# Substitutions in a minibinder against Campylobacter DmsD

The target is the dimethyl sulfoxide reductase chaperone DmsD from Campylobacter.

Target sequence: MNREDIKIYMLCRYYIYKAFYIVFSAPLSVKSAKELLDEKIKQSFLISERIYNMSELYKFLSKLLSQVSDEFLSRLSSEYTAMLIGPQRLPAPPWESVYESEEKILFGNSTLIVRNKYAKYGLLPTKHPHEADDHIAFELNFMLYLAGIINQDERSYKDAINDSLEFLDEHLLTWVGKFSSDLEYQNGLYIKKVSYFLTTFLKYDKKFLELAKDGR

Starting binder: SRSPRELIDELKELLAEGLKDAGKIIDAFSQLSDQLDDIEDLDIKDEIVSVLMDFMYEAGFDTGPKKLITKKQYKEAIDDFVKAYKEQNA

Predicted starting complex, target first:
């Protein structure tokens, strides 16, 4: 991996995180489907293909969303609700604390830890306390925010890379694999596939951030 | 003027009453917005976000996606709620 490939990746990863954040932050709407089809997101997945194989996910999403009608969009939104909100038992609860112990309980130690990490950057979760702070959407939004800092603020670049690596190691990579694995048993239109590629992406992001840290 | 704790406690009571006094709700949120830059206590900030989201939900406003927001965005959200709520109750 050369220095130019690292620079290209650092620009693209922002939009890749944005895509994953959009998928997990709320049920899909006409507005969020349009956001996913944005040209910068598309190009980021296509360019990243030469570095690692993420364009297959975007081709899948693009095909899925190109057929969207109000009725089909309602089906995508219903899948989100059934798999990630409830009210029925969730097949893969989307909170880190559920995966900390075999008891699978909310509001564990990770909830407080991530809240403090968000607060370091002056960030507050919008659904607190009705949504636990360690929900996958908040954790992805934090990585997205840090990716923005890395690309736009030279003074904070090194600290934001270190915090991104720490967050991957201490949080996202400890549980997203299990989350994705639990979704494997579900029938669905998109969430299973998106979660599989999310797991793959997070592993590559760690490797590239380590290279970026060492090369700067 | 009233402290952030007093304003939050009043807003929680107004929420429990079912949003019956729009004038008091508007006044309390407006005072919180005016004081927001001086608030450093994380627990107080979290409670302000929580009570805002509860009022938005009960008033029938879109609470939006799960998102991490800055203090500036949070102040804007309070001010936007107050404006929209005034229009709803005009």

All structures, and all calls on whether binding rises, falls or holds, are computed rather than measured.

## Trial 1: Leu42Val/Asp54Asn

The Leu42Val/Asp54Asn variant is predicted to bind less tightly than the starting binder, which remains the working design. In binder helix 3, Leu42 rests against target Arg115 and Ala119, and the shorter valine makes no lasting contact. Asn54 keeps the hydrogen bond to target His130, so lost packing is the likelier cause.

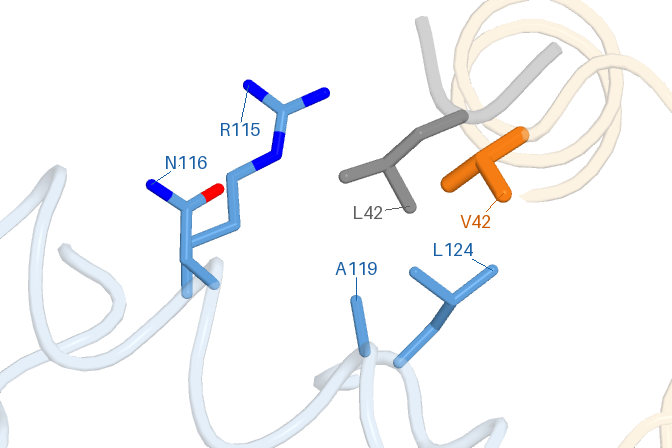
Leu42Val, with the old side chain gray, the new one orange, and target residues including Arg115 and Ala119 blue. Only one of the repeated predictions is pictured each time, with dashes for its possible hydrogen bonds; some don't hold up in repeat predictions, and the text doesn't count them.

## Trial 2: Arg2Lys/Ser50Glu

Introducing Arg2Lys/Ser50Glu decreases predicted affinity. Binder position 2 stays out of the interface. On helix 3, Ser50 hydrogen-bonds to the backbone of target His128, while Glu50 bonds to that residue and also touches target Pro129. However, binder Leu42 and Asp43 lose target Arg115, suggesting that accommodating glutamate costs contacts elsewhere on the helix.

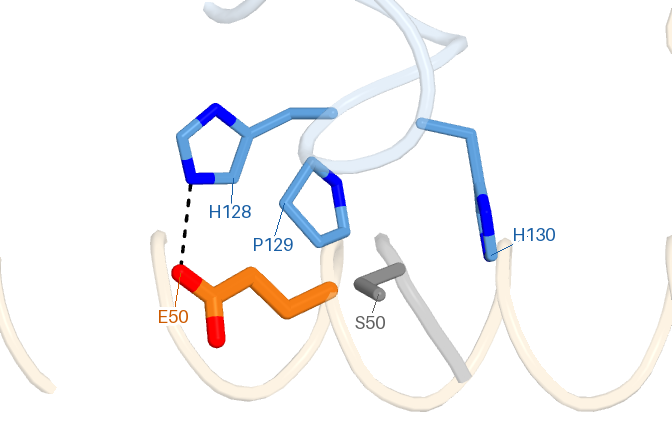
Ser50Glu beside target His128, Pro129 and His130.

## Trial 3: Val49Thr/Ser50Asp

Val49Thr/Ser50Asp produces weaker modelled binding. Binder Val49 only grazes target Leu124 through Thr126, and neither new helix 3 residue holds a contact. Ser50's hydrogen bond disappears, and binder Leu42 and Asp43 again let go of target Arg115. Either substitution could be responsible.

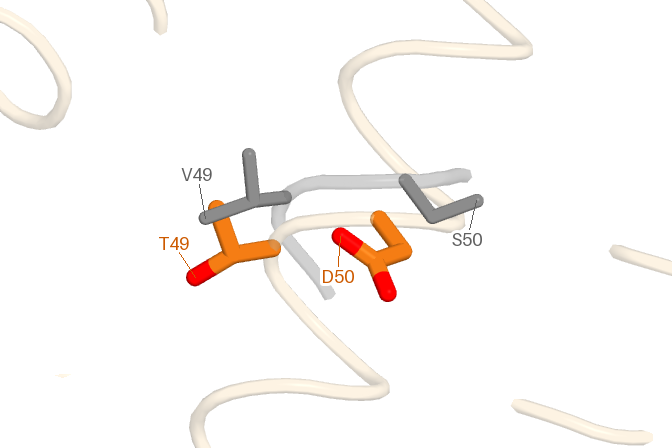
Val49Thr/Ser50Asp, with the old binder laid onto the new pose and no target residue near enough to draw.

## Trial 4: Ser50Leu/Lys66Asn

The computed call for Ser50Leu/Lys66Asn is a loss. Binder Lys66, in a loop, lies against target Glu131, His135, Ala137 and Phe138 and hydrogen-bonds to target Tyr80. Asparagine keeps the backbone bonds to target Tyr21 and Ser25 but otherwise reaches only Phe138, probably because it is too short. Leu50 also trades serine's hydrogen bond for contact with target Lys127.

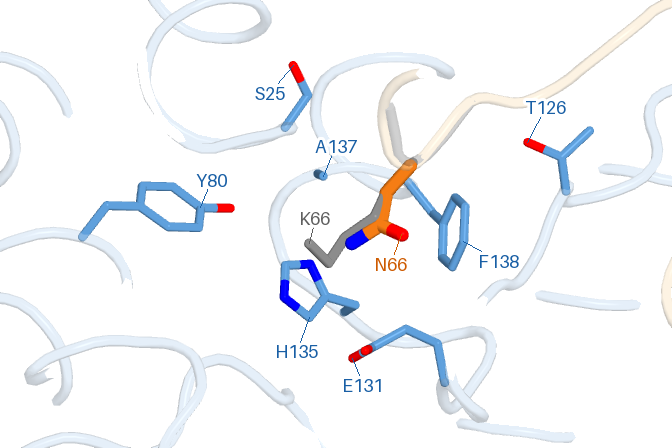
Lys66Asn among target Tyr80, Glu131, His135 and Phe138.

## Trial 5: Lys12Arg/Ile69Met

With Lys12Arg/Ile69Met, the binder is a stronger predicted hit and becomes the working design. Position 12, in binder helix 1, has no lasting target contact. Loop residue Met69, like isoleucine, pairs its backbone with target Leu124 and leans on target Thr126.

Elsewhere, binder Asp46 gains a salt bridge to target Lys127, Asp54 switches from target His130 to His128, and binder Tyr57 meets His128 too. Flexible, unbranched methionine may let helix 3 settle differently.

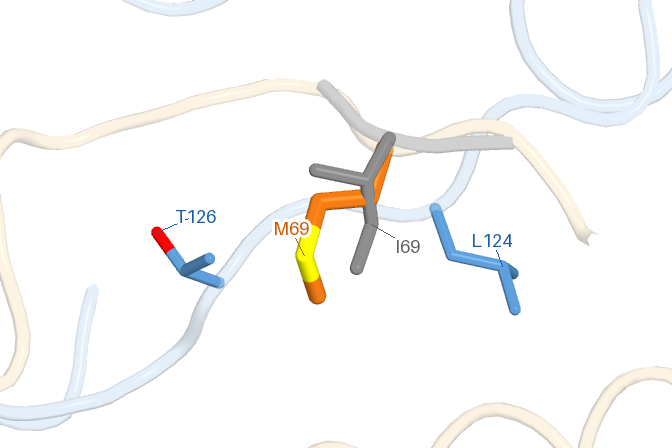
Ile69Met beside target Leu124 and Thr126.

## Trial 6: Met69Ile/Ala90Gln

The Met69Ile/Ala90Gln variant is expected to bind less tightly than the working design. The binder's last residue, 90, makes no steady contact, and position 69 keeps its partners. Yet the three helix contacts just gained vanish, which points toward methionine mattering, though neither trial changes it alone.

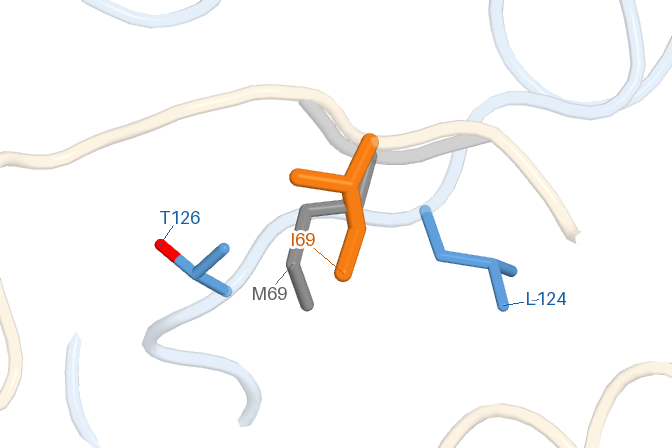
Met69Ile beside target Leu124 and Thr126.

## Trial 7: Lys66Pro/Met69Ile

Introducing Lys66Pro/Met69Ile lowers computed affinity. Proline has no backbone NH to donate, and binder position 66 loses its hydrogen bond with target Ser25, along with contact to target His135. With isoleucine back, the same three helix contacts disappear, so both substitutions may contribute.

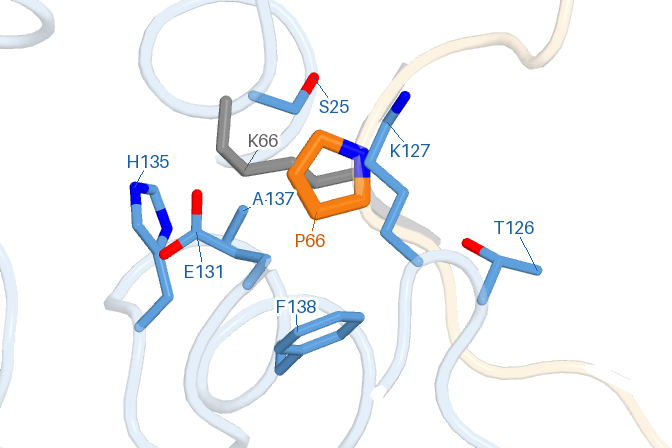
Lys66Pro near target Ser25, Glu131, His135 and Phe138.

## Trial 8: Asp43Leu/Asp46Gly

What Asp43Leu/Asp46Gly produces is weaker predicted binding. Both helix 3 aspartates form salt bridges with target Arg115, and Asp46 also pairs with target Lys127. Neither replacement can offer a charge to this basic patch, and glycine may also loosen the helix.

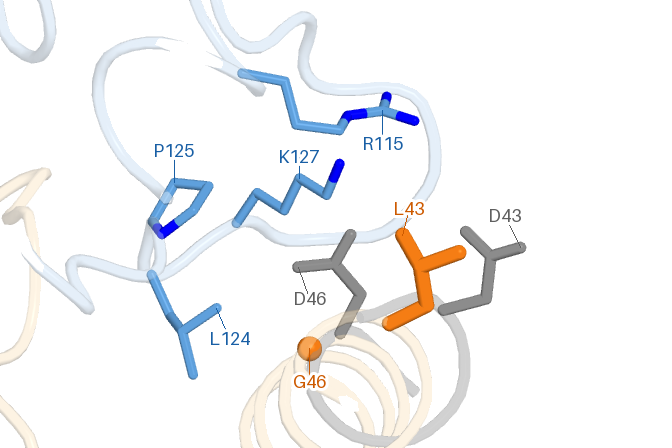
Asp43Leu/Asp46Gly near target Arg115, Leu124 and Lys127.

## Trial 9: Thr70Tyr/Tyr74Trp

The modelled call for Thr70Tyr/Tyr74Trp is a large loss. Beforehand, binder loop residue Thr70 brushes target Gly122, Leu123 and Tyr145, while Tyr74 on helix 4 rests on target Leu124. The variant cannot be placed reliably on the target, so its contacts are unknown. Crowding by the larger side chains is one possibility.

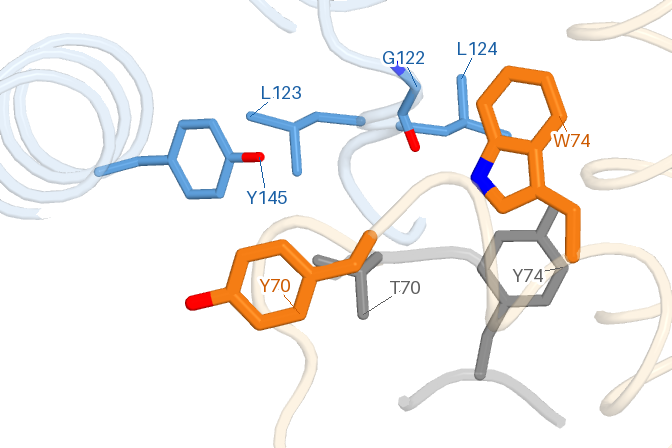
Thr70Tyr/Tyr74Trp with target Gly122, Leu123, Leu124 and Tyr145.

## Trial 10: Lys45Leu/Ser50Asp

Lys45Leu/Ser50Asp gives a stronger predicted hit, and both substitutions join the working design. Helix 3 position 45 contacts target Leu124 before and after, but leucine plausibly suits that nonpolar partner better. Binder Tyr74 also gains hydrogen bonds to the target backbone from Leu124 to Thr126.

Ser50 has no steady contact by now, and Asp50 only skims target Lys127 and His130. Since it also appears in a losing pair in trial 3, Leu45 is the likelier contributor, though this is unproven.

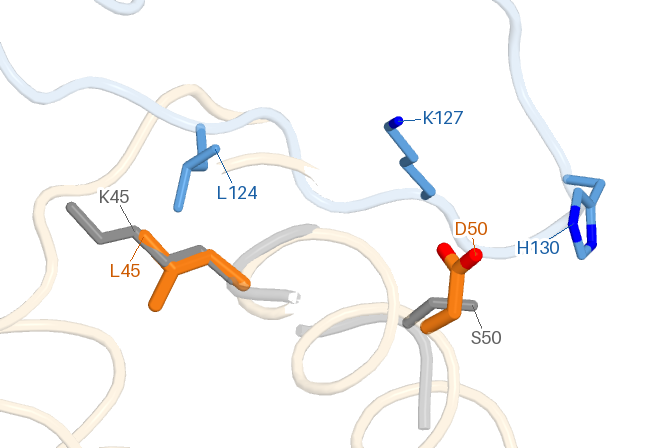
Lys45Leu/Ser50Asp near target Leu124, Lys127 and His130.

## Trial 11: Lys67Arg/Tyr74Leu

The Lys67Arg/Tyr74Leu variant is predicted to bind more tightly and becomes the working design. In the binder loop, Arg67 keeps lysine's backbone bonds to target Thr126 and adds packing against it. Binder Val49 also settles onto target Leu124 and Thr126.

Leu74 gives up tyrosine's hydrogen bonds, and two salt bridges go: binder Asp43 to target Arg115, and binder Asp46 to target Lys127. The added packing may outweigh these polar losses.

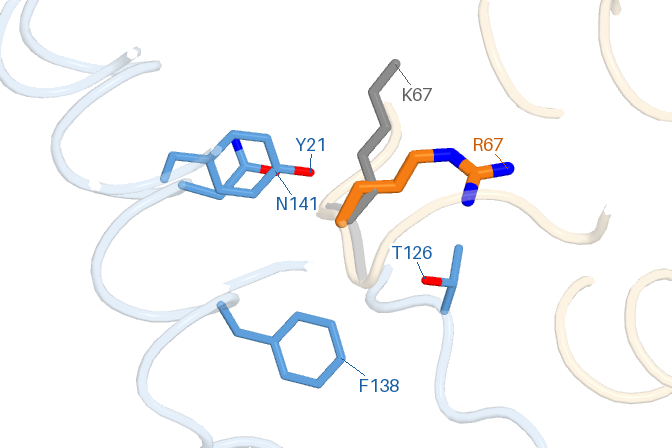
Lys67Arg near target Tyr21, Thr126, Phe138 and Asn141.

## Trial 12: Tyr57Asp/Leu68His

Introducing Tyr57Asp/Leu68His leaves predicted affinity about the same, so the working design stays. Binder loop residue Leu68 occupies a pocket lined by target Tyr118, Leu123, Pro125, Phe138, Asn141 and Phe142. Histidine keeps those contacts and adds a hydrogen bond to the Phe138 backbone, while Asp57 on helix 3 adds one to target His128. The new bonds may merely repay the cost of burying polar groups.

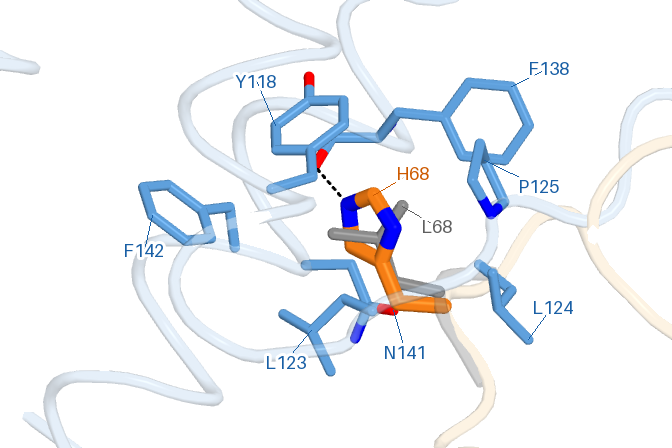
Leu68His among target Tyr118, Leu123, Phe138 and Phe142.

## Trial 13: Leu45Phe/Asp54Glu

Leu45Phe/Asp54Glu produces weaker computed binding. Phe45 touches target Leu124 as leucine does, finding no new partner. Glu54 touches target His128 but loses aspartate's hydrogen bond, perhaps because the extra methylene misplaces the carboxylate.

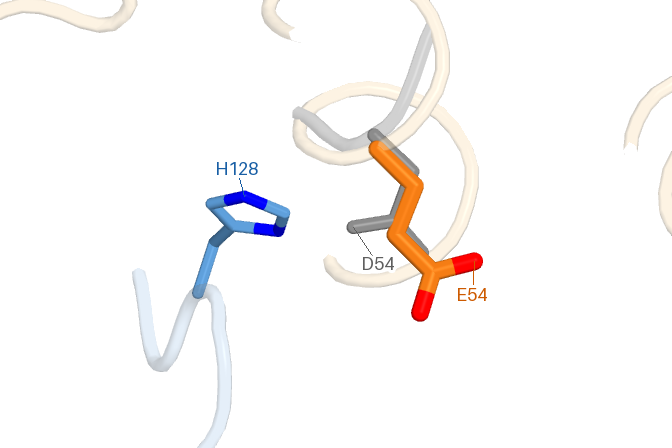
Asp54Glu beside target His128.

## Trial 14: Lys66Asp/Arg67Ser

The predicted call for Lys66Asp/Arg67Ser is a large loss. The binder loop's backbone bonds survive, but Asp66 sheds most of lysine's packing and brings a negative charge close to target Glu131. Ser67 exchanges packing against target Thr126 for another hydrogen bond. Repulsion and reduced packing probably act together.

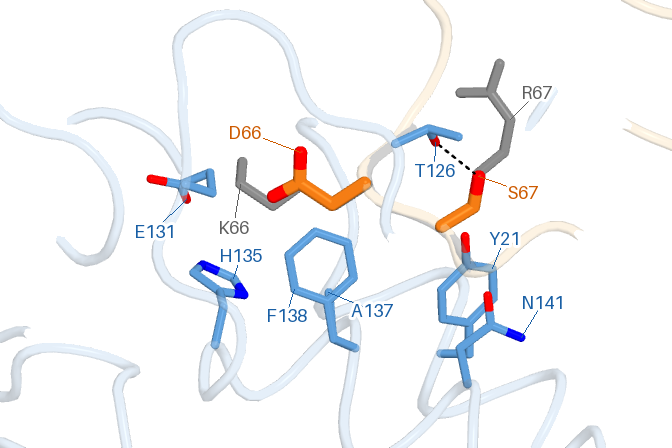
Lys66Asp/Arg67Ser near target Thr126, Glu131 and Phe138.

## Trial 15: Asp46Ile/Leu68Tyr

With Asp46Ile/Leu68Tyr, the binder is a far weaker predicted hit. Ile46 forfeits the salt bridge to target Arg115. Tyr68 stays at the pocket but loses target Phe142 and Asn141, including its backbone bond to the latter, suggesting that it is too large to seat fully.

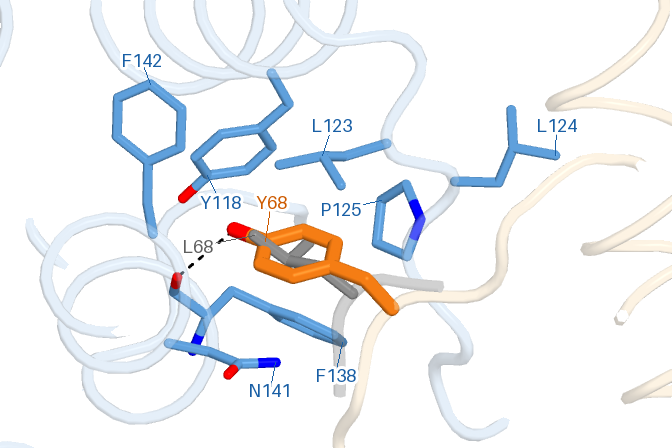
Leu68Tyr among target Tyr118, Phe138, Asn141 and Phe142.

## The final design

The best design comes from trial 11 and carries Lys12Arg/Lys45Leu/Ser50Asp/Lys67Arg/Ile69Met/Tyr74Leu. Its predicted binding is far better than the starting binder's, and its interface is modelled with confidence.

Final sequence: SRSPRELIDELRELLAEGLKDAGKIIDAFSQLSDQLDDIEDLDILDEIVDVLMDFMYEAGFDTGPKRLMTKKQLKEAIDDFVKAYKEQNA

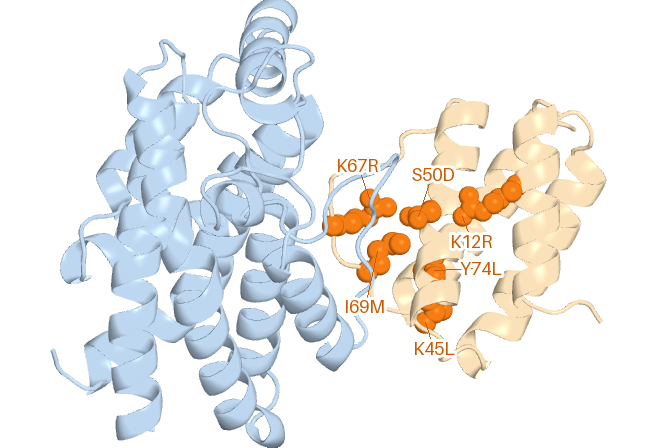
The whole final complex, with the target pale blue, the binder pale orange and substituted side chains as orange spheres.

## What this target wants from a binder

Because substitutions come in pairs, preferences at single positions are inferences. The predictions favor a binder loop at positions 66 to 69 whose backbone bonds to target Tyr21, Ser25, Leu124, Thr126 and Asn141. Its preferred side chains are a long, positive Lys66 near target Glu131, Arg67 and Met69 against target Thr126, and a medium-sized Leu68 in the largely nonpolar pocket, where histidine also seems tolerated.

Along binder helix 3, they favor nonpolar Leu42, Leu45, Val49 and Met53 over target Ala119, Leu124 and Thr126. The favored polar anchors are binder Asp46 facing target Arg115 and binder Asp54 facing target His128.

The predictions argue against shortening binder Leu42, removing the charge at 46, lengthening Asp54, or putting asparagine or proline at 66. The largest predicted losses accompany an acid at 66, tyrosine at 68, and bulkier aromatics at 70 and 74 together.